Biochemist: Our target is the bacterial ribonuclease VapC, and the binder is a nanobody. The site is awkward: greasy leucine-lined helices, fringed by charged and polar groups. A binder must cover the grease without stranding the polar groups. Here are the two chains, each numbered straight along the sequence shown, not by an antibody scheme.

Target sequence: MSASLDANVVLRLLLNDVPKQHDAAVALLQAGGTFVVSDIALVETVFVLGRAYGLTREQQREAIHGLVILPQIVANASLFDRALALYVKHPKLSFEDCYLVTSADMTANQPLYTFDRKLASQTDAHLLVTA
Starting binder sequence: QVQLVESGGGLVQAGGSLRLSCAASGFTLSDYHNHWYRQAPGKEREWVAAIYSWGGYIHYADSVKGRFTISRDNAKNTVYLQMNSLKPEDTAVYYCNVSGVSARVGLSNYWGQGTQVTVSA

Predicted complex (target, then binder):
């Protein structure tokens, strides 16, 4: 069967710090089928891992990579691999911005325009200048 | 064969210390998330601490933070739980658990047999 997971289910699966919820998530995946984790759910997961749990950027990258390459998980693995690599390389950039610039490139909708000077100077994003 | 063997439990007075060990055979501990759980009589299993495969990230339950320390010796393929400032409410059977969610280890979940910790008032 095919279904979707929200960010909280993903977090319980990854962290195993809430035993009942972790056990339920594992049982769901072991029952067979495939599970979509949307881009929004993954972006939220990255944010929570950093903000609430204090994972470093490299630790966030490792956690997400391990999840998205599981055979039961359907997600934009190559997009997230690239966005997370950029995120690790540029400590001043948010993951959301790294996602946006990466997505623009991978969907052939570059450049991403921004008012953020750091994003424009550190990536292929273009600063939208004002008079 | 995959095995997890806990040791180091016992009887100790409140305020005392114990060090639990979980020795693994048949696999490499650092490829997995390594957890300690505990279960007191008549209560549900409670998560205590973890050291994750993600660069050795460490996380503690609020009830033990500052008192317990999880560590791993990769050369001995053993995870430890150093328990200081023990309280009667820490009395439980402590279980070592190894789990993984990754392509390398898939969905996996292995339990040790448990070791009793009793903290007297």
């Amino acid at each position: 069967m095919s279904a979707s997971l929200d960010a909280n289910v993903v977090l319980r699966l990854l962290l195993n710090d809430v035993p009942k919820q972790h056990d339920a998530a594992v049982a769901l995946l072991q029952a067979g089928g495939t599970f979509v984790v949307s881009d929004i759910a993954l972006v939220e997961t990255v944010f929570v891992l950093g903000r609430a749990y204090g994972l470093t950027r490299e630790q966030q990258r490792e956690a997400i990579h391990g999840l998205v390459i599981l055979p039961q998980i359907v997600a934009n693995a190559s997009l997230f691999d690239r966005a997370l690599a950029l995120y690790v390389k540029h400590p001043k950039l948010s993951f959301e911005d790294c996602y946006l610039v990466t997505s623009a490139d991978m969907t052939a909708n570059q450049p991403l325009y921004t008012f953020d000077r750091k994003l424009a100077s550190q990536t292929d994003a273009h600063l939208l200048v004002t008079a | 064969q995959v095995q997890l063997v806990e040791s180091g439990g016992g009887l100790v007075q409140a305020g005392g210390s114990l060090r639990l060990s979980c020795a693994a055979s048949g696999f490499t501990l650092s490829d997995y998330h390594n957890h300690w759980y505990r279960q007191a009589p008549g209560k549900e299993r409670e998560w205590v601490a973890a050291i994750y495969s993600w660069g050795g990230y460490i996380h503690y339950a609020d009830s033990v933070k500052g008192r317990f320390t999880i560590s791993r010796d990769n050369a001995k393929n053993t995870v430890y739980l150093q328990m200081n400032s023990l309280k009667p409410e820490d009395t439980a059977v402590y279980y070592c658990n190894v789990s993984g969610v990754s392509a390398r280890v898939g969905l996996s979940n292995y339990w040790g047999q448990g070791t009793q910790v009793t903290v007297s008032a």

How does the starting design sit there?

Structural biologist: One caution first: the structures, and the direction of every binding change, come from computation and have not been confirmed by measurement. In the model, the binder's W54, in CDR2, covers the target's L14, L15, L55, Q59, E62 and A63. Beside it, the binder's Y57 reaches the target's Y53, L55 and Q59. From CDR3, the binder's V101 meets the target's L13, L67 and L70, while L107 meets L29. At the polar edge, the binder's framework residue E44 forms a salt bridge with the target's K20, and Y37 hydrogen-bonds to N16.

Biochemist: If we swap in the H35D/Y52K/V101A mutant, which touches CDR1, CDR2 and CDR3, does the binder hold onto the target any differently?

Structural biologist: Yes, it is predicted to lose hold, by a wide margin, so the starting design remains the current lead. There, the binder's H35 rests on the target's N16, Y52 covers L15 and hydrogen-bonds to its backbone, and V101 fills in against L13, L67 and L70. The mutant has no reliable modelled placement. Alanine probably leaves the leucines less covered, but the three substitutions can't be separated.

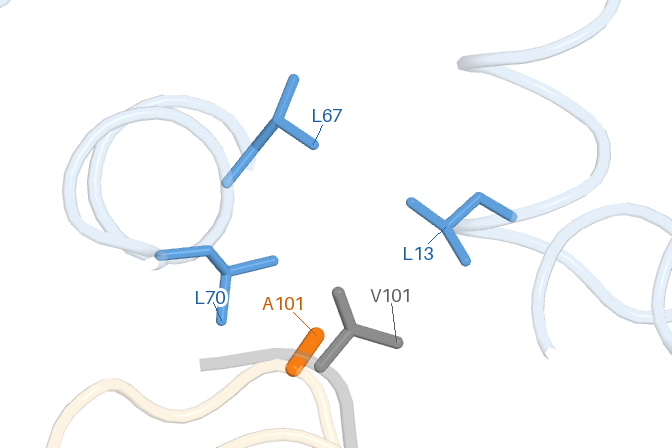
Close-up of V101A, with the old side chain in gray, the new one in orange and the target's L13, L67 and L70 in blue. The close-ups each come from a single predicted structure, whose polar contacts are dashed; the text follows the consensus of the predictions, so the two can differ.

Biochemist: How would you characterise the impact of H35T/W54F/G55Y, in CDR1 and CDR2, on the bound state?

Structural biologist: The bound state is predicted to be destabilised, plainly though not drastically, and the lead stays. T35 swaps contact with the target's N16 for a hydrogen bond to it. Y55 gains a hydrogenbond to E58 and also touches E62, but the hydrogen bond from G55's backbone to E62 goes. F54 keeps L55, E62 and A63 while losing L14, L15 and Q59. The smaller ring's reduced coverage is a likely factor, though not an isolated one.

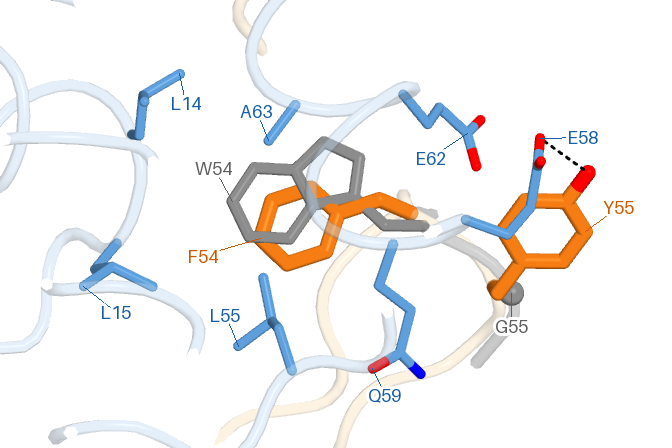
Close-up of W54F and G55Y with the target's L14, L15, L55, E58, Q59, E62 and A63.

Biochemist: Could you describe how the S53K/H59W/V101Y mutant fares against the current lead? Two of these are in CDR2, the last in CDR3.

Structural biologist: It is predicted to fare far worse, and the lead is unchanged. In the lead, S53 only grazes the target's E62, H59 lies against Y53, and V101 nestles by L13, L67 and L70. None of the new side chains has a trustworthy modelled position. Tyrosine may simply be too bulky for valine's place, but the lysine or tryptophan could equally be at fault.

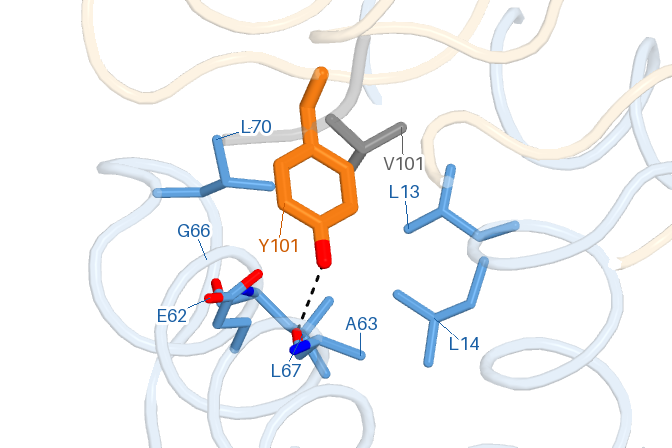
Close-up of V101Y with the target's L13, L14, E62, A63, G66, L67 and L70.

Biochemist: Is Y52N/S53N/L107N, spread over CDR2 and CDR3, deleterious to binding of the target?

Structural biologist: Yes, strongly deleterious by prediction, so the lead stands. It gives up Y52's contact with the target's L15, including a hydrogen bond to that residue's backbone, and L107's contact with L29. S53 had little to lose. The model finds no dependable replacement for these contacts. Polar amides are presumably poor substitutes for greasy side chains facing leucines, though the shares of blame are unknown.

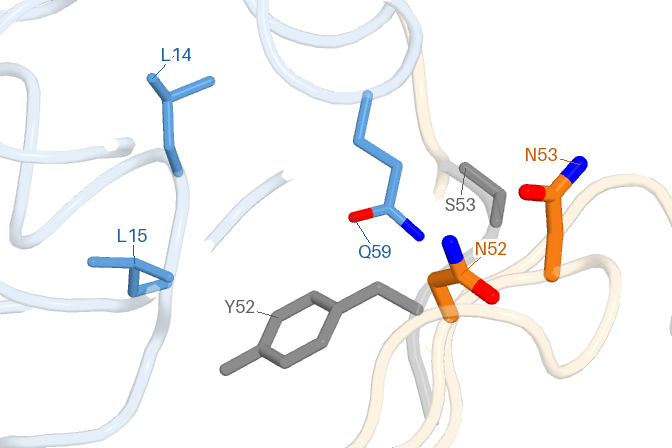
Close-up of Y52N and S53N, laid onto the earlier design's pose, with the target's L14, L15 and Q59.

Biochemist: What does W54I/S102W, one substitution in CDR2 and one in CDR3, do to the strength of the complex?

Structural biologist: It is predicted to weaken it greatly, and the lead does not change. W54 spans six target residues, L14, L15, L55, Q59, E62 and A63, and its backbone hydrogen-bonds to Q59. S102 merely brushes G66 and L70. The mutant's interface can't be placed with confidence. Isoleucine offers far less surface than tryptophan, a plausible cause, but the bulky new W102 may also contribute.

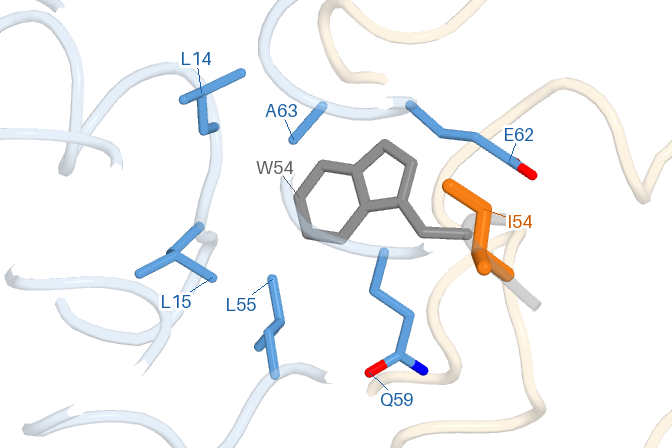
Close-up of W54I with the target's L14, L15, L55, Q59, E62 and A63.

Biochemist: If we swap in the L29F/Y57F mutant, in CDR1 and CDR2, does the binder hold onto the target any differently?

Structural biologist: Yes, it is predicted to hold on better, so both substitutions carry forward in a new lead. F57 drops the hydrogen bond to the backbone of the target's Y53 but still covers Y53, L55 and Q59. Position 29 has no steady target contact before or after. Elsewhere, H35 gains a hydrogen bond to N16, and Y52's moves from the backbone of L15 to that of N16. Perhaps a greasy ring suits this spot without needing the hydroxyl, but L29F could be helping indirectly.

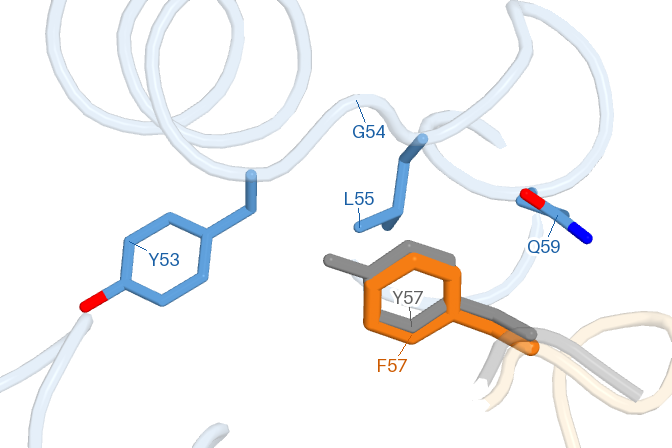
Close-up of Y57F with the target's Y53, G54, L55 and Q59.

Biochemist: How would you characterise the impact of Y52R/N109D, in CDR2 and CDR3, on the bound state?

Structural biologist: The bound state is predicted to be severely destabilised, and the L29F/Y57F design remains the lead. In it, Y52 covers the target's L15 and hydrogen-bonds to the backbone of N16, while N109 sits against V26. Neither contact survives in a pose worth trusting. One inference is that a charged D109 is unwelcome beside a valine, but losing the tyrosine ring could matter as much.

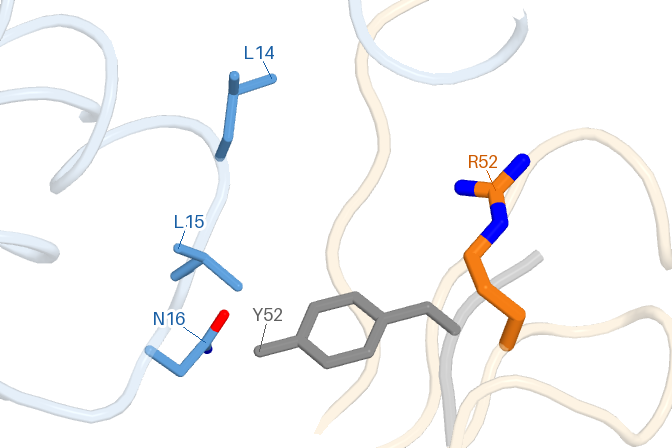
Close-up of Y52R, laid onto the earlier design's pose, with the target's L14, L15 and N16.

Biochemist: How does the H33N/V101L mutant, in CDR1 and CDR3, fare compared with the current lead?

Structural biologist: It is predicted to fare worse, by a clear but not extreme margin, and is not adopted. L101 keeps the target's L13 and L70 and picks up L14, but leaves G66. N33 only grazes L14. Elsewhere, the binder's S99 loses its hydrogen bond to H22. That lost polar contact may contribute; the greasy contacts alone don't explain the drop.

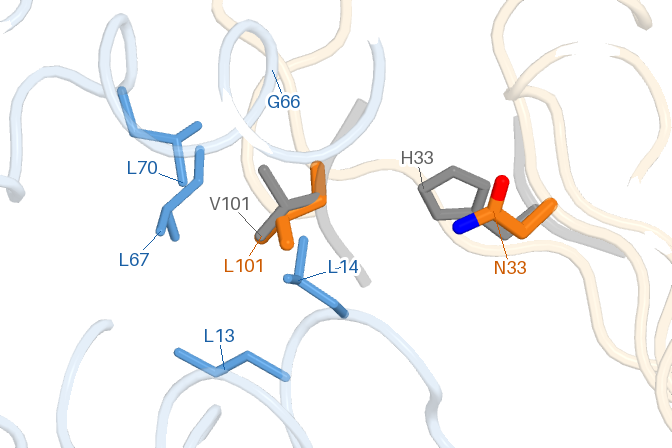
Close-up of V101L and H33N with the target's L13, L14, G66, L67 and L70.

Biochemist: Is S53N/F57L, both in CDR2, deleterious to binding of the target?

Structural biologist: Yes, highly deleterious by prediction, so the lead holds its place. Here the contacts remain readable. N53 grazes the target's E62 just as S53 did, while L57 keeps L55 and Q59 but loses Y53. Leucine has no aromatic ring to set against that tyrosine, which may hurt. Still, one lost contact seems too little to account for so large a fall.

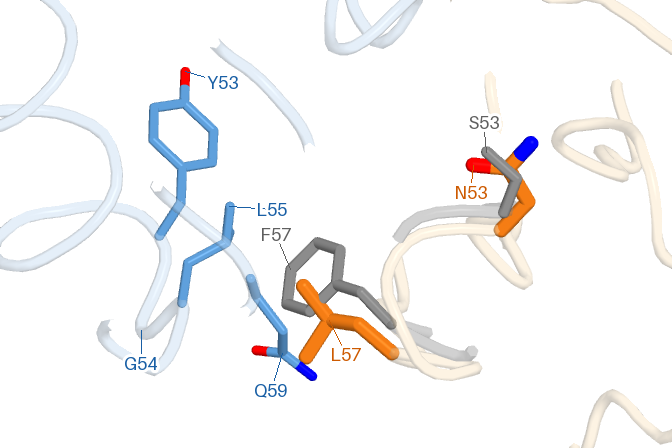
Close-up of F57L and S53N with the target's Y53, G54, L55 and Q59.

Biochemist: What does F57M/N97Y, in CDR2 and CDR3, do to the strength of the complex?

Structural biologist: It is predicted to weaken it severely, and the lead is retained. F57's contacts with the target's Y53, L55 and Q59 are no longer reliably modelled, nor is the faint touch between N97 and N16. Methionine is greasy but not aromatic, which may be why it can't stand in for phenylalanine. The larger Y97 is an equally open suspect.

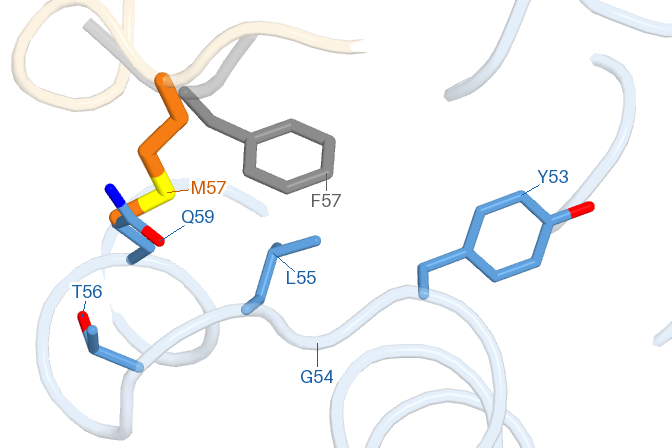
Close-up of F57M, laid onto the earlier design's pose, with the target's Y53, G54, L55, T56 and Q59.

Biochemist: If we swap in the G55N/F57W mutant, again within CDR2, does the binder hold onto the target any differently?

Structural biologist: Yes, it is predicted to lose hold badly, leaving the lead as it was. G55 hydrogen-bonds to the target's E62 through its own backbone, and F57 covers Y53, L55 and Q59. The mutant yields no firm picture of either. Tryptophan is aromatic but larger than phenylalanine, so size may be the trouble, unless it is the side chain added at 55.

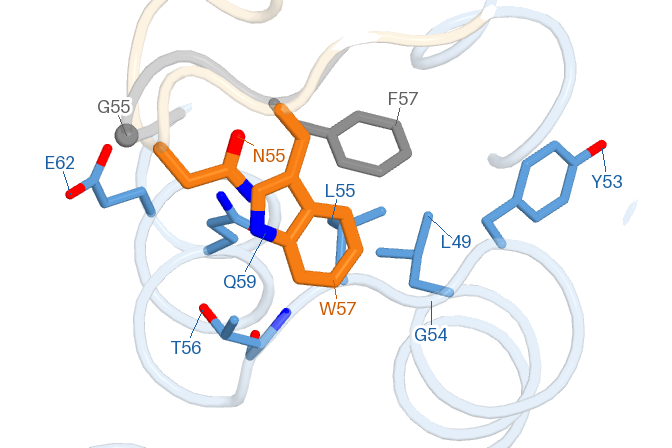
Close-up of F57W and G55N, laid onto the earlier design's pose, with the target's L49, Y53, G54, L55, T56, Q59 and E62.

Biochemist: How would you characterise the impact of S53K/L107I, in CDR2 and CDR3, on the bound state?

Structural biologist: The bound state is predicted to be heavily destabilised, and the lead persists. L107 lies against the target's V26, L29 and Q30, and S53 barely reaches E62. The new interface is not modelled with any certainty. The contacts don't explain this: isoleucine is as greasy as leucine, and a lysine near a glutamate might have been expected to help.

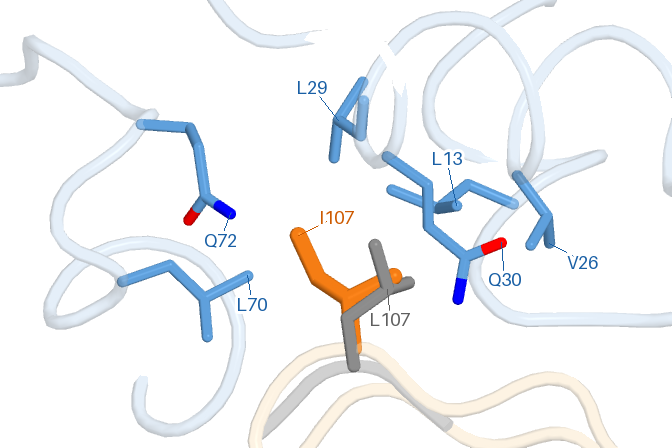
Close-up of L107I with the target's L13, V26, L29, Q30, L70 and Q72.

Biochemist: Could you describe how S53Y/H59L/S99E, two CDR2 substitutions and one in CDR3, fares against the current lead?

Structural biologist: It is predicted to fare better, so all three join L29F and Y57F in a new lead. L59 keeps its predecessor's contacts with the target's D17 and Y53. Y53 of the binder grazes E62 and G66. E99 gives up the hydrogen bond to N16 but keeps the one to H22 and now rests against that histidine. An acidic group beside a histidine is plausibly favourable, though no single substitution can claim the gain. It comes even though V101 loses touch with G66 and L70.

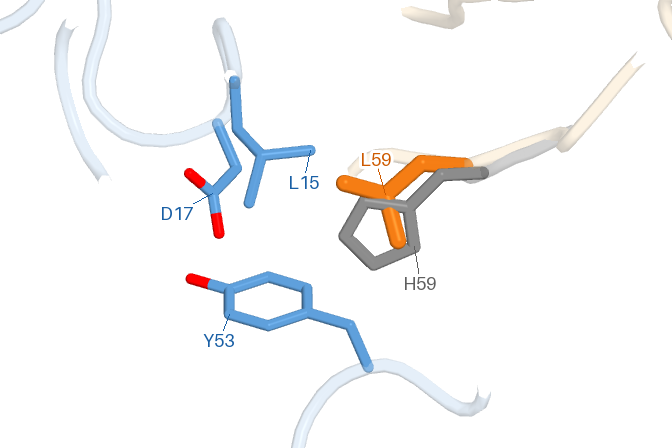
Close-up of H59L with the target's L15, D17 and Y53.

Biochemist: Is F57I/S102L/L107M, in CDR2 and CDR3, deleterious to binding of the target?

Structural biologist: Yes, markedly deleterious by prediction, and the five-substitution lead stays. At stake are F57's contacts with the target's Y53, L55 and Q59, L107's with L29 and Q30, and S102's light touch on G66 and L70. The model can't say with confidence where the replacements go. Isoleucine's lack of a ring is one likely weakness, but the other two substitutions cloud the reading.

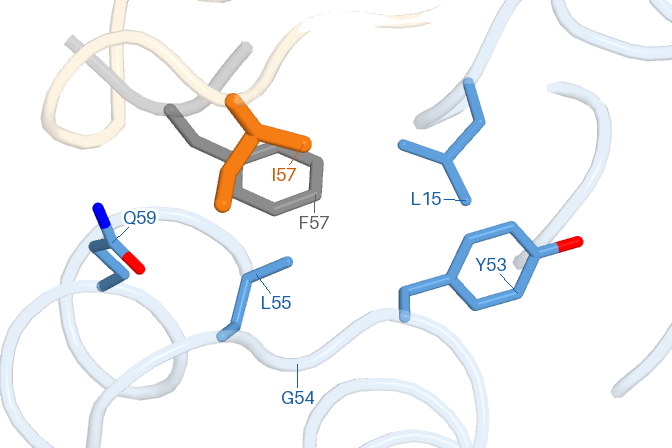
Close-up of F57I with the target's L15, Y53, G54, L55 and Q59.

Biochemist: What does Y53R/G55R/L59N, all in CDR2, do to the strength of the complex?

Structural biologist: It is predicted to weaken it drastically, so the lead carries on unchanged. The lead's G55 makes backbone hydrogen bonds to the target's Q59 and E62, and L59 touches D17 and Y53. No replacement contacts can be read with assurance. Arginines near E62 might look attractive on charge alone, so charge doesn't explain the result. Polar N59 may be a poorer partner for the target's tyrosine.

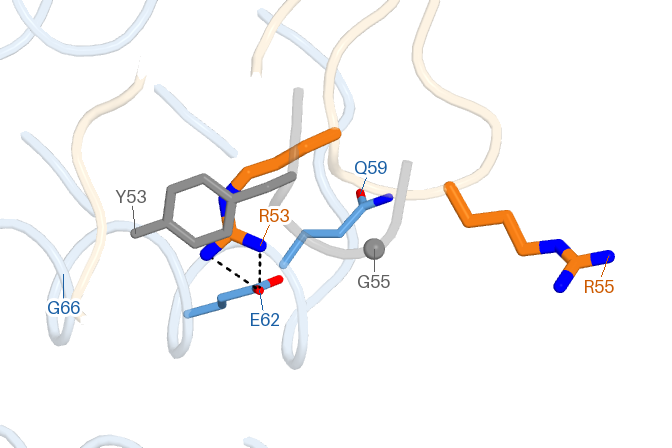
Close-up of G55R and Y53R with the target's Q59, E62 and G66.

Biochemist: If we swap in the G55N/F57L mutant, does the binder hold onto the target any differently?

Structural biologist: Yes, it is predicted to lose hold by a large margin, and the lead is kept. G55's backbone hydrogen bonds to the target's Q59 and E62, and F57's cover over Y53, L55 and Q59, all become uncertain. Both substitutions have appeared before with other partners. The missing ring at 57 remains a reasonable suspect, but N55 is not cleared.

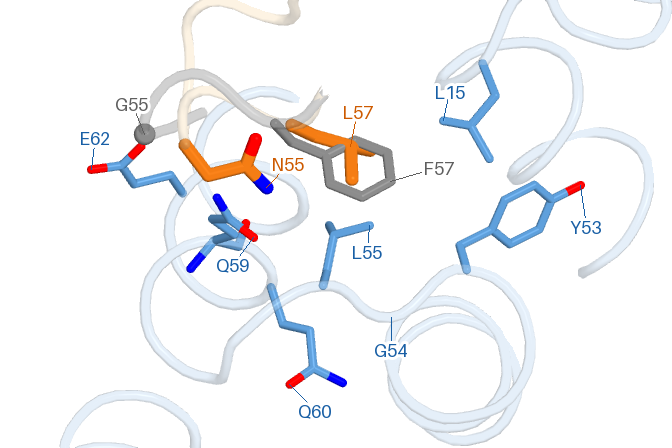
Close-up of F57L and G55N, laid onto the earlier design's pose, with the target's L15, Y53, G54, L55, Q59, Q60 and E62.

Biochemist: How would you characterise the impact of Y52Q/W54T/E99T, in CDR2 and CDR3, on the bound state?

Structural biologist: The bound state is predicted to be profoundly destabilised, and the lead stands. Y52's contact with the target's L15, W54's broad cover from L14 to A63, and E99's hydrogen bond to H22 all lose a dependable model. Threonine is much smaller than tryptophan, so lost greasy coverage is a likely contributor, alongside the changes at 52 and 99.

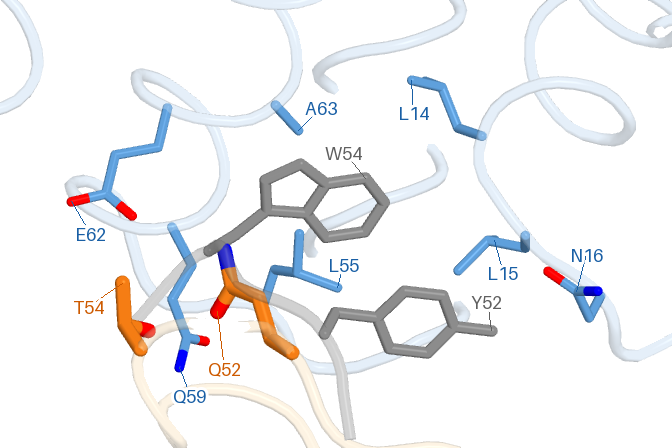
Close-up of W54T and Y52Q, laid onto the earlier design's pose, with the target's L14, L15, N16, L55, Q59, E62 and A63.

Biochemist: Which design comes out on top overall?

Structural biologist: The one carrying L29F, S53Y, Y57F, H59L and S99E, which is predicted to be far better than the starting design.

Final binder sequence: QVQLVESGGGLVQAGGSLRLSCAASGFTFSDYHNHWYRQAPGKEREWVAAIYYWGGFILYADSVKGRFTISRDNAKNTVYLQMNSLKPEDTAVYYCNVEGVSARVGLSNYWGQGTQVTVSA

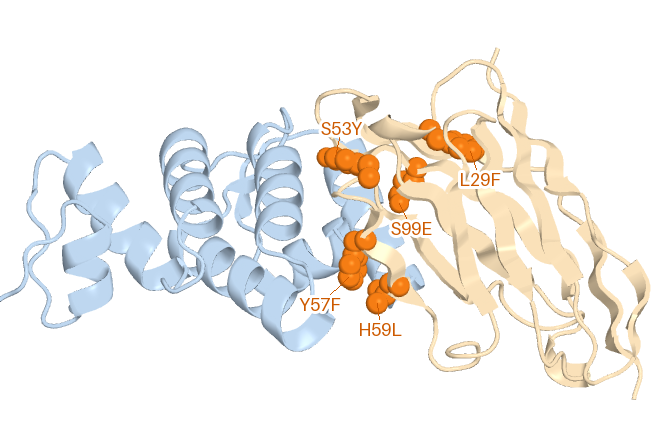
The whole final complex, with the target in pale blue, the binder in pale orange and the side chains that differ from the start as orange spheres.

Biochemist: So what does this target want from a binder?

Structural biologist: The predictions favor a large aromatic at the binder's 54, where tryptophan covers the target's L14, L15, L55 and A63; phenylalanine, isoleucine and threonine all appear in losing mutants. At 57 they favor phenylalanine over tyrosine, with the caveat that L29F came along; leucine, isoleucine, methionine and tryptophan fall well short. Tyrosine suits 52, beside the target's L15, where lysine, arginine, asparagine and glutamine all sit in failures.

In CDR3, valine at 101 and leucine at 107 are the safest greasy choices, since no replacement tried at either does better. Glycine at 55 is best left alone, because its backbone reaches Q59 and E62. For the polar rim, glutamate at 99 pairs well with the target's H22, and leucine at 59 is compatible with D17 and Y53, though both arrived together with S53Y.

What to avoid is trimming the aromatics or putting polar or charged groups against the leucines. Every mutant here combines substitutions, so these are patterns to test singly, not settled rules.